Researcher: The target is a bacterial tetratricopeptide repeat protein: MIRMYYPGLLGLVLLAGCRTAPVTQAPLTAVNTRLALGDAYLHAGHYDAARYHYDRVLKVQSQHTVALTGMALAAKCDQQPEIAEKYLNLAVNSPSGSDTVVQYVSAYPCLPDNSL

The starting design is a 90-residue minibinder: MSGLSEAELLARAVALIAKMAKAHPKRYAKAKKMLEKGSKQGEDDTELMKLYLKALEAAAKMVGPDDSPADVKELRELIAAIRKRIKENQ

The two are predicted to dock like this:
Amino acid sequence: MIRMYYPGLLGLVLLAGCRTAPVTQAPLTAVNTRLALGDAYLHAGHYDAARYHYDRVLKVQSQHTVALTGMALAAKCDQQPEIAEKYLNLAVNSPSGSDTVVQYVSAYPCLPDNSL
Amino acid sequence: MSGLSEAELLARAVALIAKMAKAHPKRYAKAKKMLEKGSKQGEDDTELMKLYLKALEAAAKMVGPDDSPADVKELRELIAAIRKRIKENQ
Repeated sequence: MIRMYYPGLLGLVLLAGCRTAPVTQAPLTAVNTRLALGDAYLHAGHYDAARYHYDRVLKVQSQHTVALTGMALAAKCDQQPEIAEKYLNLAVNSPSGSDTVVQYVSAYPCLPDNSL
Repeated sequence: MSGLSEAELLARAVALIAKMAKAHPKRYAKAKKMLEKGSKQGEDDTELMKLYLKALEAAAKMVGPDDSPADVKELRELIAAIRKRIKENQ
């Protein structure tokens, strides 16, 4: 009917029955912003902040390959190999995933990479 | 800065504050925390831009003569670019 545009009599009933206002966090345009921020924090060596942003993407798109890969990278660079393997497997098996994700994560230069 | 997306401006702000805080951890600790808090509070790109701007402005108040001149220049350029973008979005 006209539920999406009208607060008329039918719209008022629909609004009363649907009391949860949508969370306005990170609309689709913010997905790209969250990915860029995750990458920036990852490169800065701030792995908890990186994971926060990738997780925000995953809350909207739970099988997002780039965000899953970012979670794996942040965990690997933070020396959490069990968590890294979990997200790596999820990324490889995601709809846009492939075994090339494994090679990318394995070769990623973690910061600070001062294994002197 | 002209022609950078909102995502690119915000990512550069992260990179710059991280670099400045690595060189002067106590000096920029507040700005770093403000960026991280703003990331958690921002709902859309415009709100994130406003919150990040506050963090960059806090960093600008702490600049000292031993900061990299290039970093200080980029900090001021990012502040100006973000202010301009927020105004354009109104």

Where do they meet?

Modeller: On a mostly helical target surface including Thr33, Arg34, Leu37, Tyr41 and Tyr52, which the binder covers with three helices and a loop. All structures and outcomes here are computed predictions, untested by experiment.

Researcher: Binder Leu48, in helix 3, rests against target Arg34. Would a variant with histidine in place of Leu48 bind less well than the starting design, our incumbent?

Modeller: Yes, far less well, by prediction. It cannot be placed confidently, so its contacts are unknown. A polar ring may suit this spot poorly.

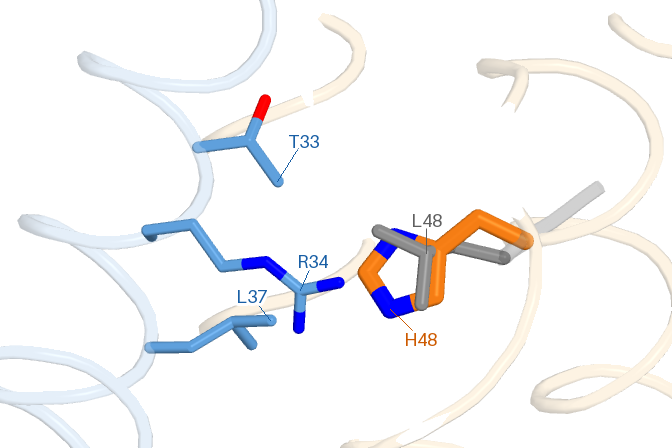
Histidine (orange) in place of Leu48 (gray), overlaid on the earlier pose, with target Thr33, Arg34 and Leu37 (blue). The close-ups each come from a single predicted structure, whose polar contacts are dashed; only those that persist from model to model count as bonds in the text.

Researcher: Binder Tyr52, also in helix 3, touches target Leu37. Does valine in place of Tyr52 compromise binding?

Modeller: Yes, predicted binding suffers greatly, and no reliable pose emerges. Valine probably cannot fill the space of the aromatic ring.

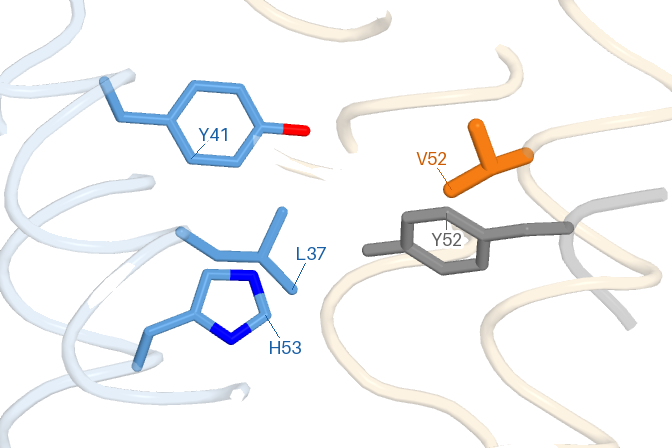
Valine in place of binder Tyr52, with target Leu37, Tyr41 and His53.

Researcher: Binder Lys40, in helix 2, meets target Tyr52 through packing and a backbone hydrogen bond. True or false: aspartate in place of Lys40 loosens binding.

Modeller: True, in the model. The packing stays but the hydrogen bond goes, and nearby contacts shift, suggesting that the binder sits less favorably.

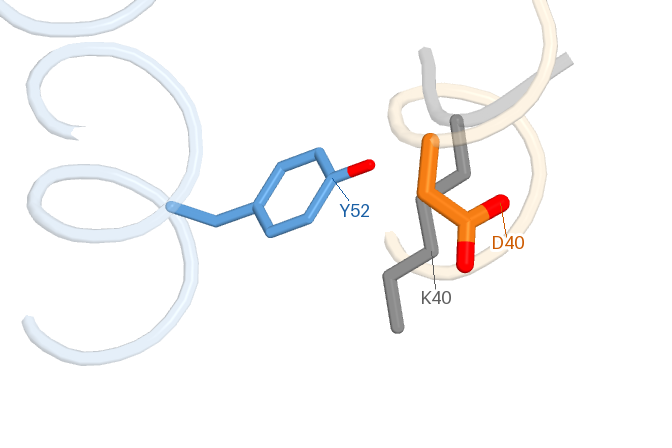
Aspartate in place of Lys40, with target Tyr52.

Researcher: Binder Asp45, in helix 3, touches and hydrogen-bonds to target Thr33. Claim: leucine in place of Asp45 leaves binding about equal. True or false?

Modeller: False; predicted binding is worse. Leucine still touches that threonine but cannot form the hydrogen bond, which likely accounts for the loss.

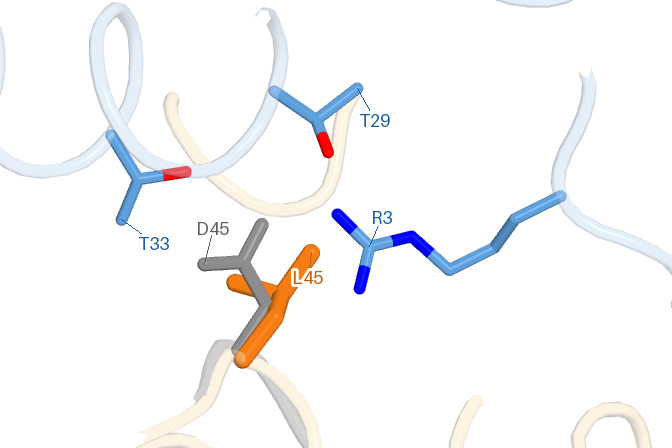
Leucine in place of Asp45, old binder overlaid on the new pose, with target Arg3, Thr29 and Thr33.

Researcher: Binder loop residue Asp44 has no steady target contact. Would a variant with valine in place of Asp44 bind less well?

Modeller: Yes, it is expected to bind far less well. Valine settles against target Thr33 and Arg34, and binder Ser39 gains contacts, but binder Asp45 loses its hold on Thr33. The new packing seems to displace something more valuable.

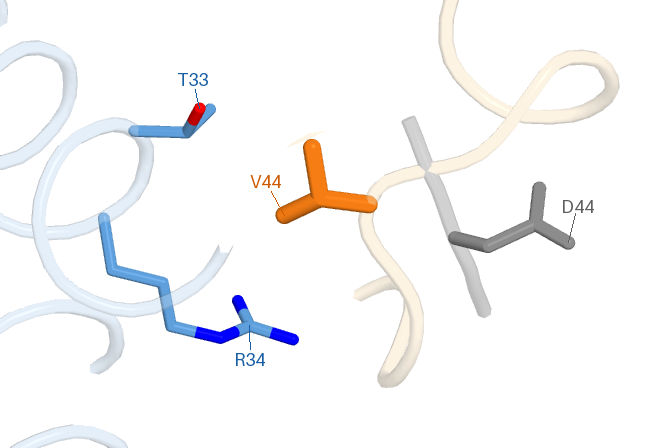
Valine in place of Asp44, old binder overlaid on the new pose, with target Thr33 and Arg34.

Researcher: Does isoleucine in place of Leu48, the binder residue lying against target Arg34, compromise binding?

Modeller: Yes, modelled binding weakens. Isoleucine keeps no steady target contact, perhaps because it branches closer to the backbone.

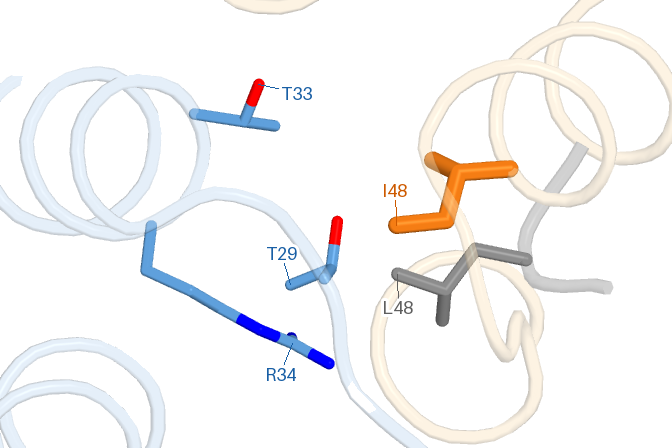
Isoleucine in place of Leu48, with target Thr29, Thr33 and Arg34.

Researcher: Binder loop residue Gly42 makes a backbone hydrogen bond to target Arg34. True or false: glutamate in place of Gly42 loosens binding.

Modeller: True, as predicted here. The backbone bond switches to target Tyr52, and binder Asp45 loses its bond to target Thr33. A side chain may reshape the loop.

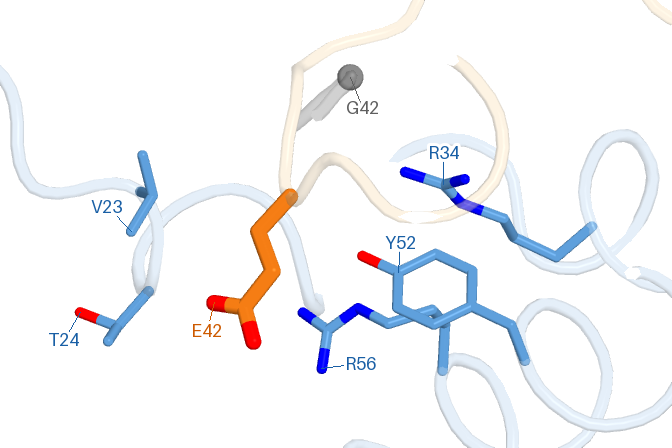
Glutamate in place of Gly42, old binder overlaid on the new pose, with target Val23, Thr24, Arg34, Tyr52 and Arg56.

Researcher: Binder Ser39, in helix 2, has a hydrogen bond to target His53 and a backbone one to target Arg34. Claim: lysine in place of Ser39 leaves binding about equal.

Modeller: False; computed binding is far worse, with no trustworthy pose. A long, positive side chain plausibly fits badly near that arginine.

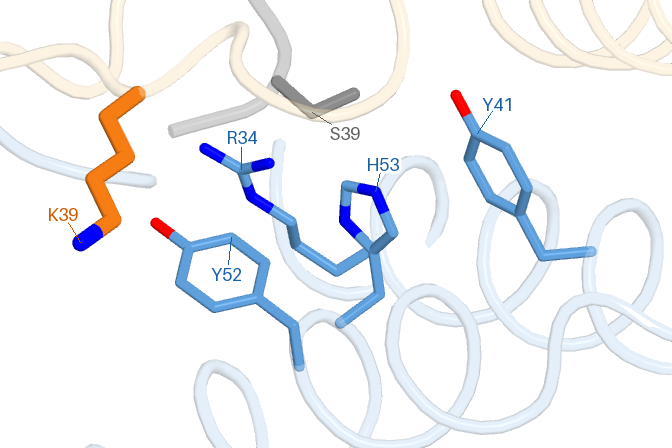
Lysine in place of Ser39, overlaid on the earlier pose, with target Arg34, Tyr41, Tyr52 and His53.

Researcher: Binder Ala18, in helix 1, only grazes target Ala44. Would a variant with leucine in place of Ala18 bind less well?

Modeller: No, it is predicted to bind better and becomes the incumbent. Leucine reaches target Tyr41 and His46, probably filling space that alanine leaves empty. Elsewhere, binder Asp45 picks up target Thr29, while binder Lys40 loses its backbone bond.

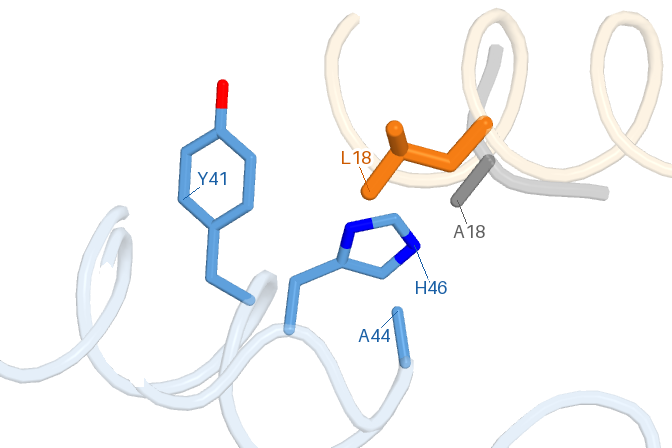
Leucine in place of Ala18, with target Tyr41, Ala44 and His46.

Researcher: Binder Glu36, in helix 2, just brushes target Tyr41. Does tyrosine in place of Glu36 compromise binding relative to the new incumbent?

Modeller: No, predicted binding roughly matches, and the incumbent stays. Tyrosine lies against target Tyr41 and hydrogen-bonds to target His46; why this brings no gain is unclear.

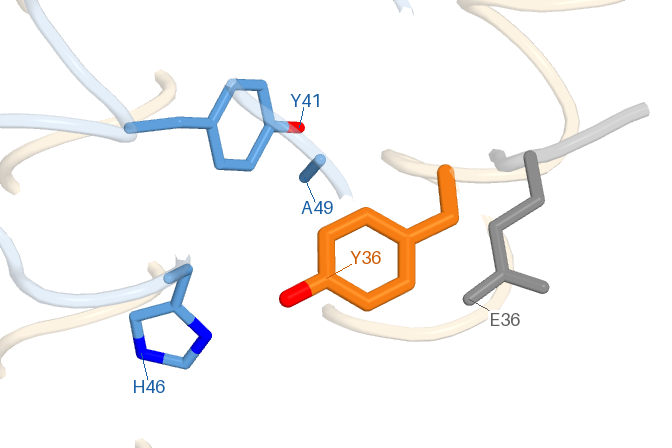
Tyrosine in place of Glu36, with target Tyr41, His46 and Ala49.

Researcher: Binder Ala7, in helix 1, contacts target Thr33. True or false: isoleucine in place of Ala7 loosens binding.

Modeller: True, modelled binding is weaker. Isoleucine touches target Asn32 as well as Thr33, but binder Ala11 leaves target Ala36, as though the added bulk props the helix away.

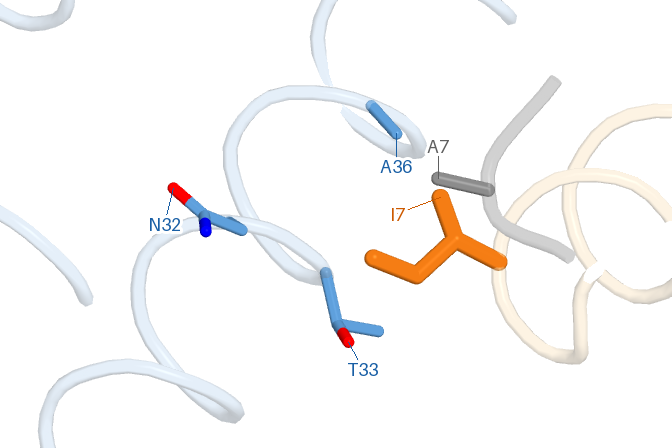
Isoleucine in place of Ala7, with target Asn32, Thr33 and Ala36.

Researcher: Claim: glutamate in place of Leu48, where the binder leans on target Arg34, leaves binding about equal.

Modeller: False; predicted binding is far worse. Glutamate forms a salt bridge with that arginine, but binder Ser39 and Gly42 lose their backbone bonds to it. The charge pair apparently cannot replace those bonds and leucine's packing.

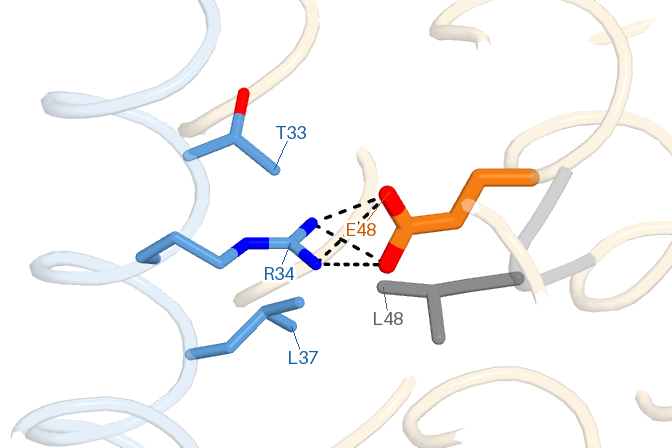
Glutamate in place of Leu48, with target Thr33, Arg34 and Leu37.

Researcher: Binder Asp45 now touches target Thr29 and hydrogen-bonds to target Thr33. Would a variant with methionine in place of Asp45 bind less well?

Modeller: Yes, far less well in the model. Only packing against target Thr33 remains. As with leucine, the missing hydrogen bond is a likely cause.

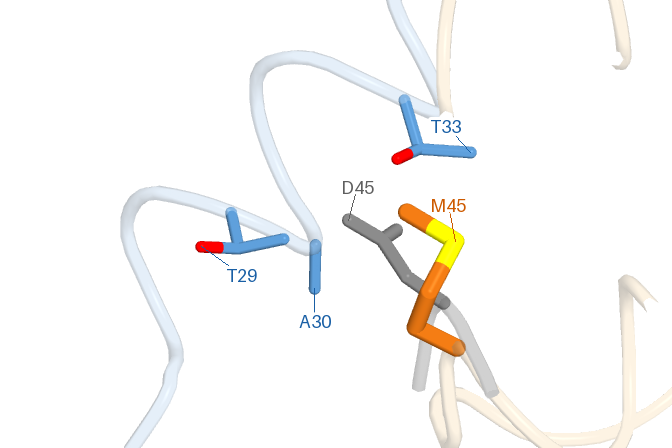
Methionine in place of Asp45, with target Thr29, Ala30 and Thr33.

Researcher: Does valine in place of Glu36, the binder residue skimming target Tyr41, compromise binding?

Modeller: Yes, computed binding drops. Valine's contact is just as faint, and binder Asp45 loses target Thr29. The contacts explain little, though valine's low helix propensity may contribute.

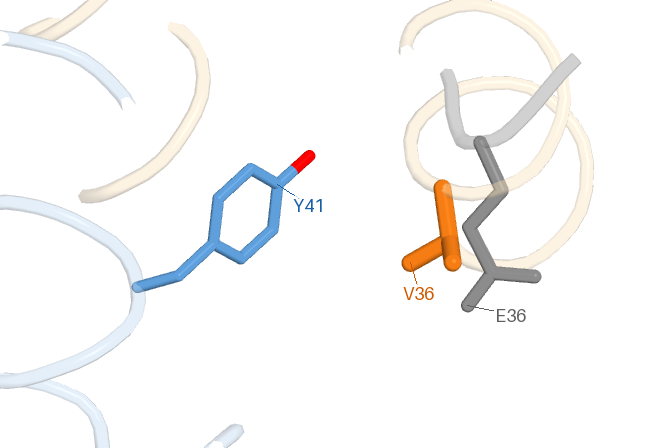
Valine in place of Glu36, with target Tyr41.

Researcher: Binder Ser39 retains its backbone bond to target Arg34. True or false: threonine in place of Ser39 loosens binding.

Modeller: True, by prediction. Threonine keeps that bond and presses against target Tyr52 and His53, so its extra methyl group may crowd a tight spot.

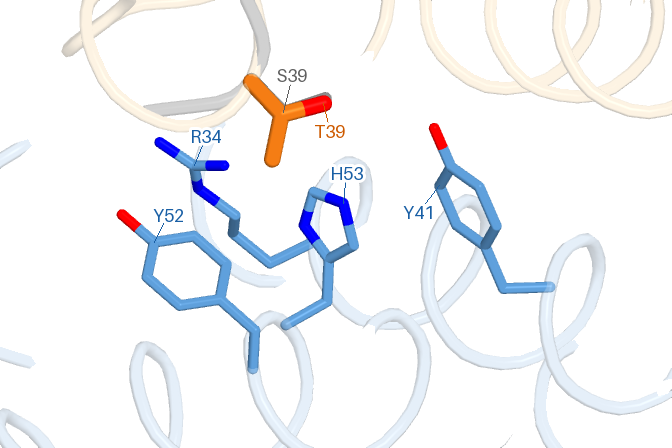
Threonine in place of Ser39, old binder overlaid on the new pose, with target Arg34, Tyr41, Tyr52 and His53.

Researcher: Claim: aspartate in place of Gly42, the binder loop's backbone link to target Arg34, leaves binding about equal.

Modeller: False; it is expected to be far worse. Aspartate forms a salt bridge with target Arg56, but binder positions 39 and 42 lose their bonds to target Arg34, and binder Lys40 leaves target Tyr52. Again, the loop's shape seems to depend on glycine.

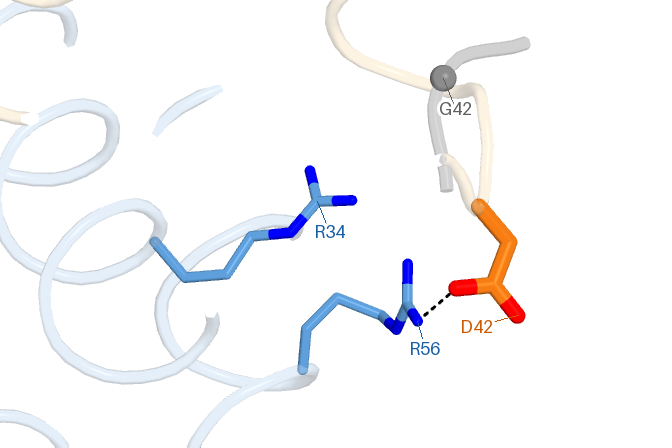
Aspartate in place of Gly42, old binder overlaid on the new pose, with target Arg34 and Arg56.

Researcher: Take asparagine in place of Asp45, the binder residue touching target Thr29 and hydrogen-bonding to target Thr33. Would that variant bind less well?

Modeller: No, it is predicted to bind better and becomes the incumbent. Asparagine keeps the hydrogen bond and packs against target Thr33 instead of Thr29. A neutral amide may cost less to bury than a charged carboxylate.

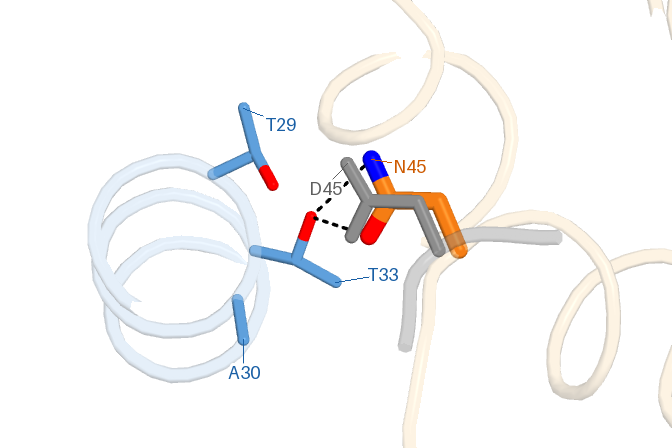
Asparagine in place of Asp45, with target Thr29, Ala30 and Thr33.

Researcher: Binder Leu48 still rests on target Arg34. Does phenylalanine in place of Leu48 compromise binding?

Modeller: No, modelled binding is about equal, so leucine stays. The ring touches target Thr33, Arg34 and Leu37, and binder Ser39 and Asn45 gain contacts. Leucine may already supply the nonpolar packing that matters.

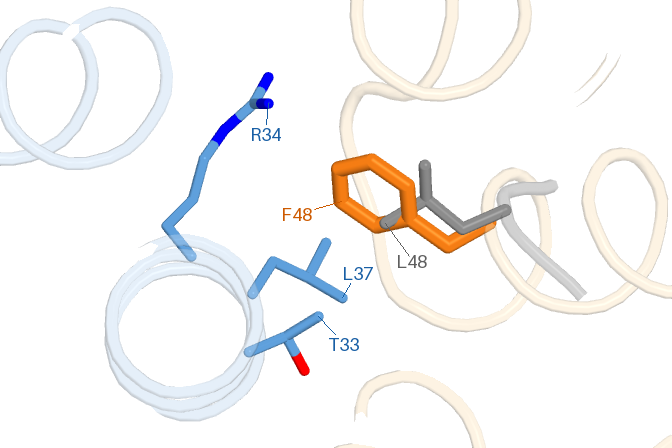
Phenylalanine in place of Leu48, with target Thr33, Arg34 and Leu37.

Researcher: Which design is best overall?

Modeller: The one with leucine in place of Ala18 and asparagine in place of Asp45: MSGLSEAELLARAVALILKMAKAHPKRYAKAKKMLEKGSKQGEDNTELMKLYLKALEAAAKMVGPDDSPADVKELRELIAAIRKRIKENQ

It is predicted to bind far better than the start. Its interface is confidently modelled and also includes a salt bridge between binder Glu43 and target Arg56.

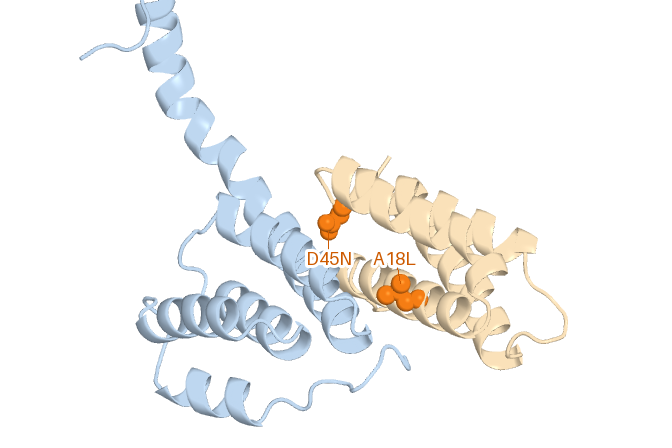
The final complex, target pale blue and binder pale orange, with binder Leu18 and Asn45 as orange spheres.

Researcher: What does this target want from a binder?

Modeller: Around target Arg34, the predictions favor a small serine at binder position 39 and glycine at 42, both making backbone hydrogen bonds, plus leucine or phenylalanine at 48. Target Thr33 prefers a hydrogen-bonding partner at binder position 45, with asparagine the best tried. Binder Tyr52 covers target Leu37, and binder Leu18 reaches target Tyr41 and His46, while alanine suits binder position 7.

The predictions disfavor added bulk at binder positions 7, 39 and 42, nonpolar side chains at 45, aspartate at 40, valine at 36, 44 or 52, and histidine, glutamate or isoleucine at 48. They also weigh against new salt bridges that come at the cost of the backbone bonds to target Arg34.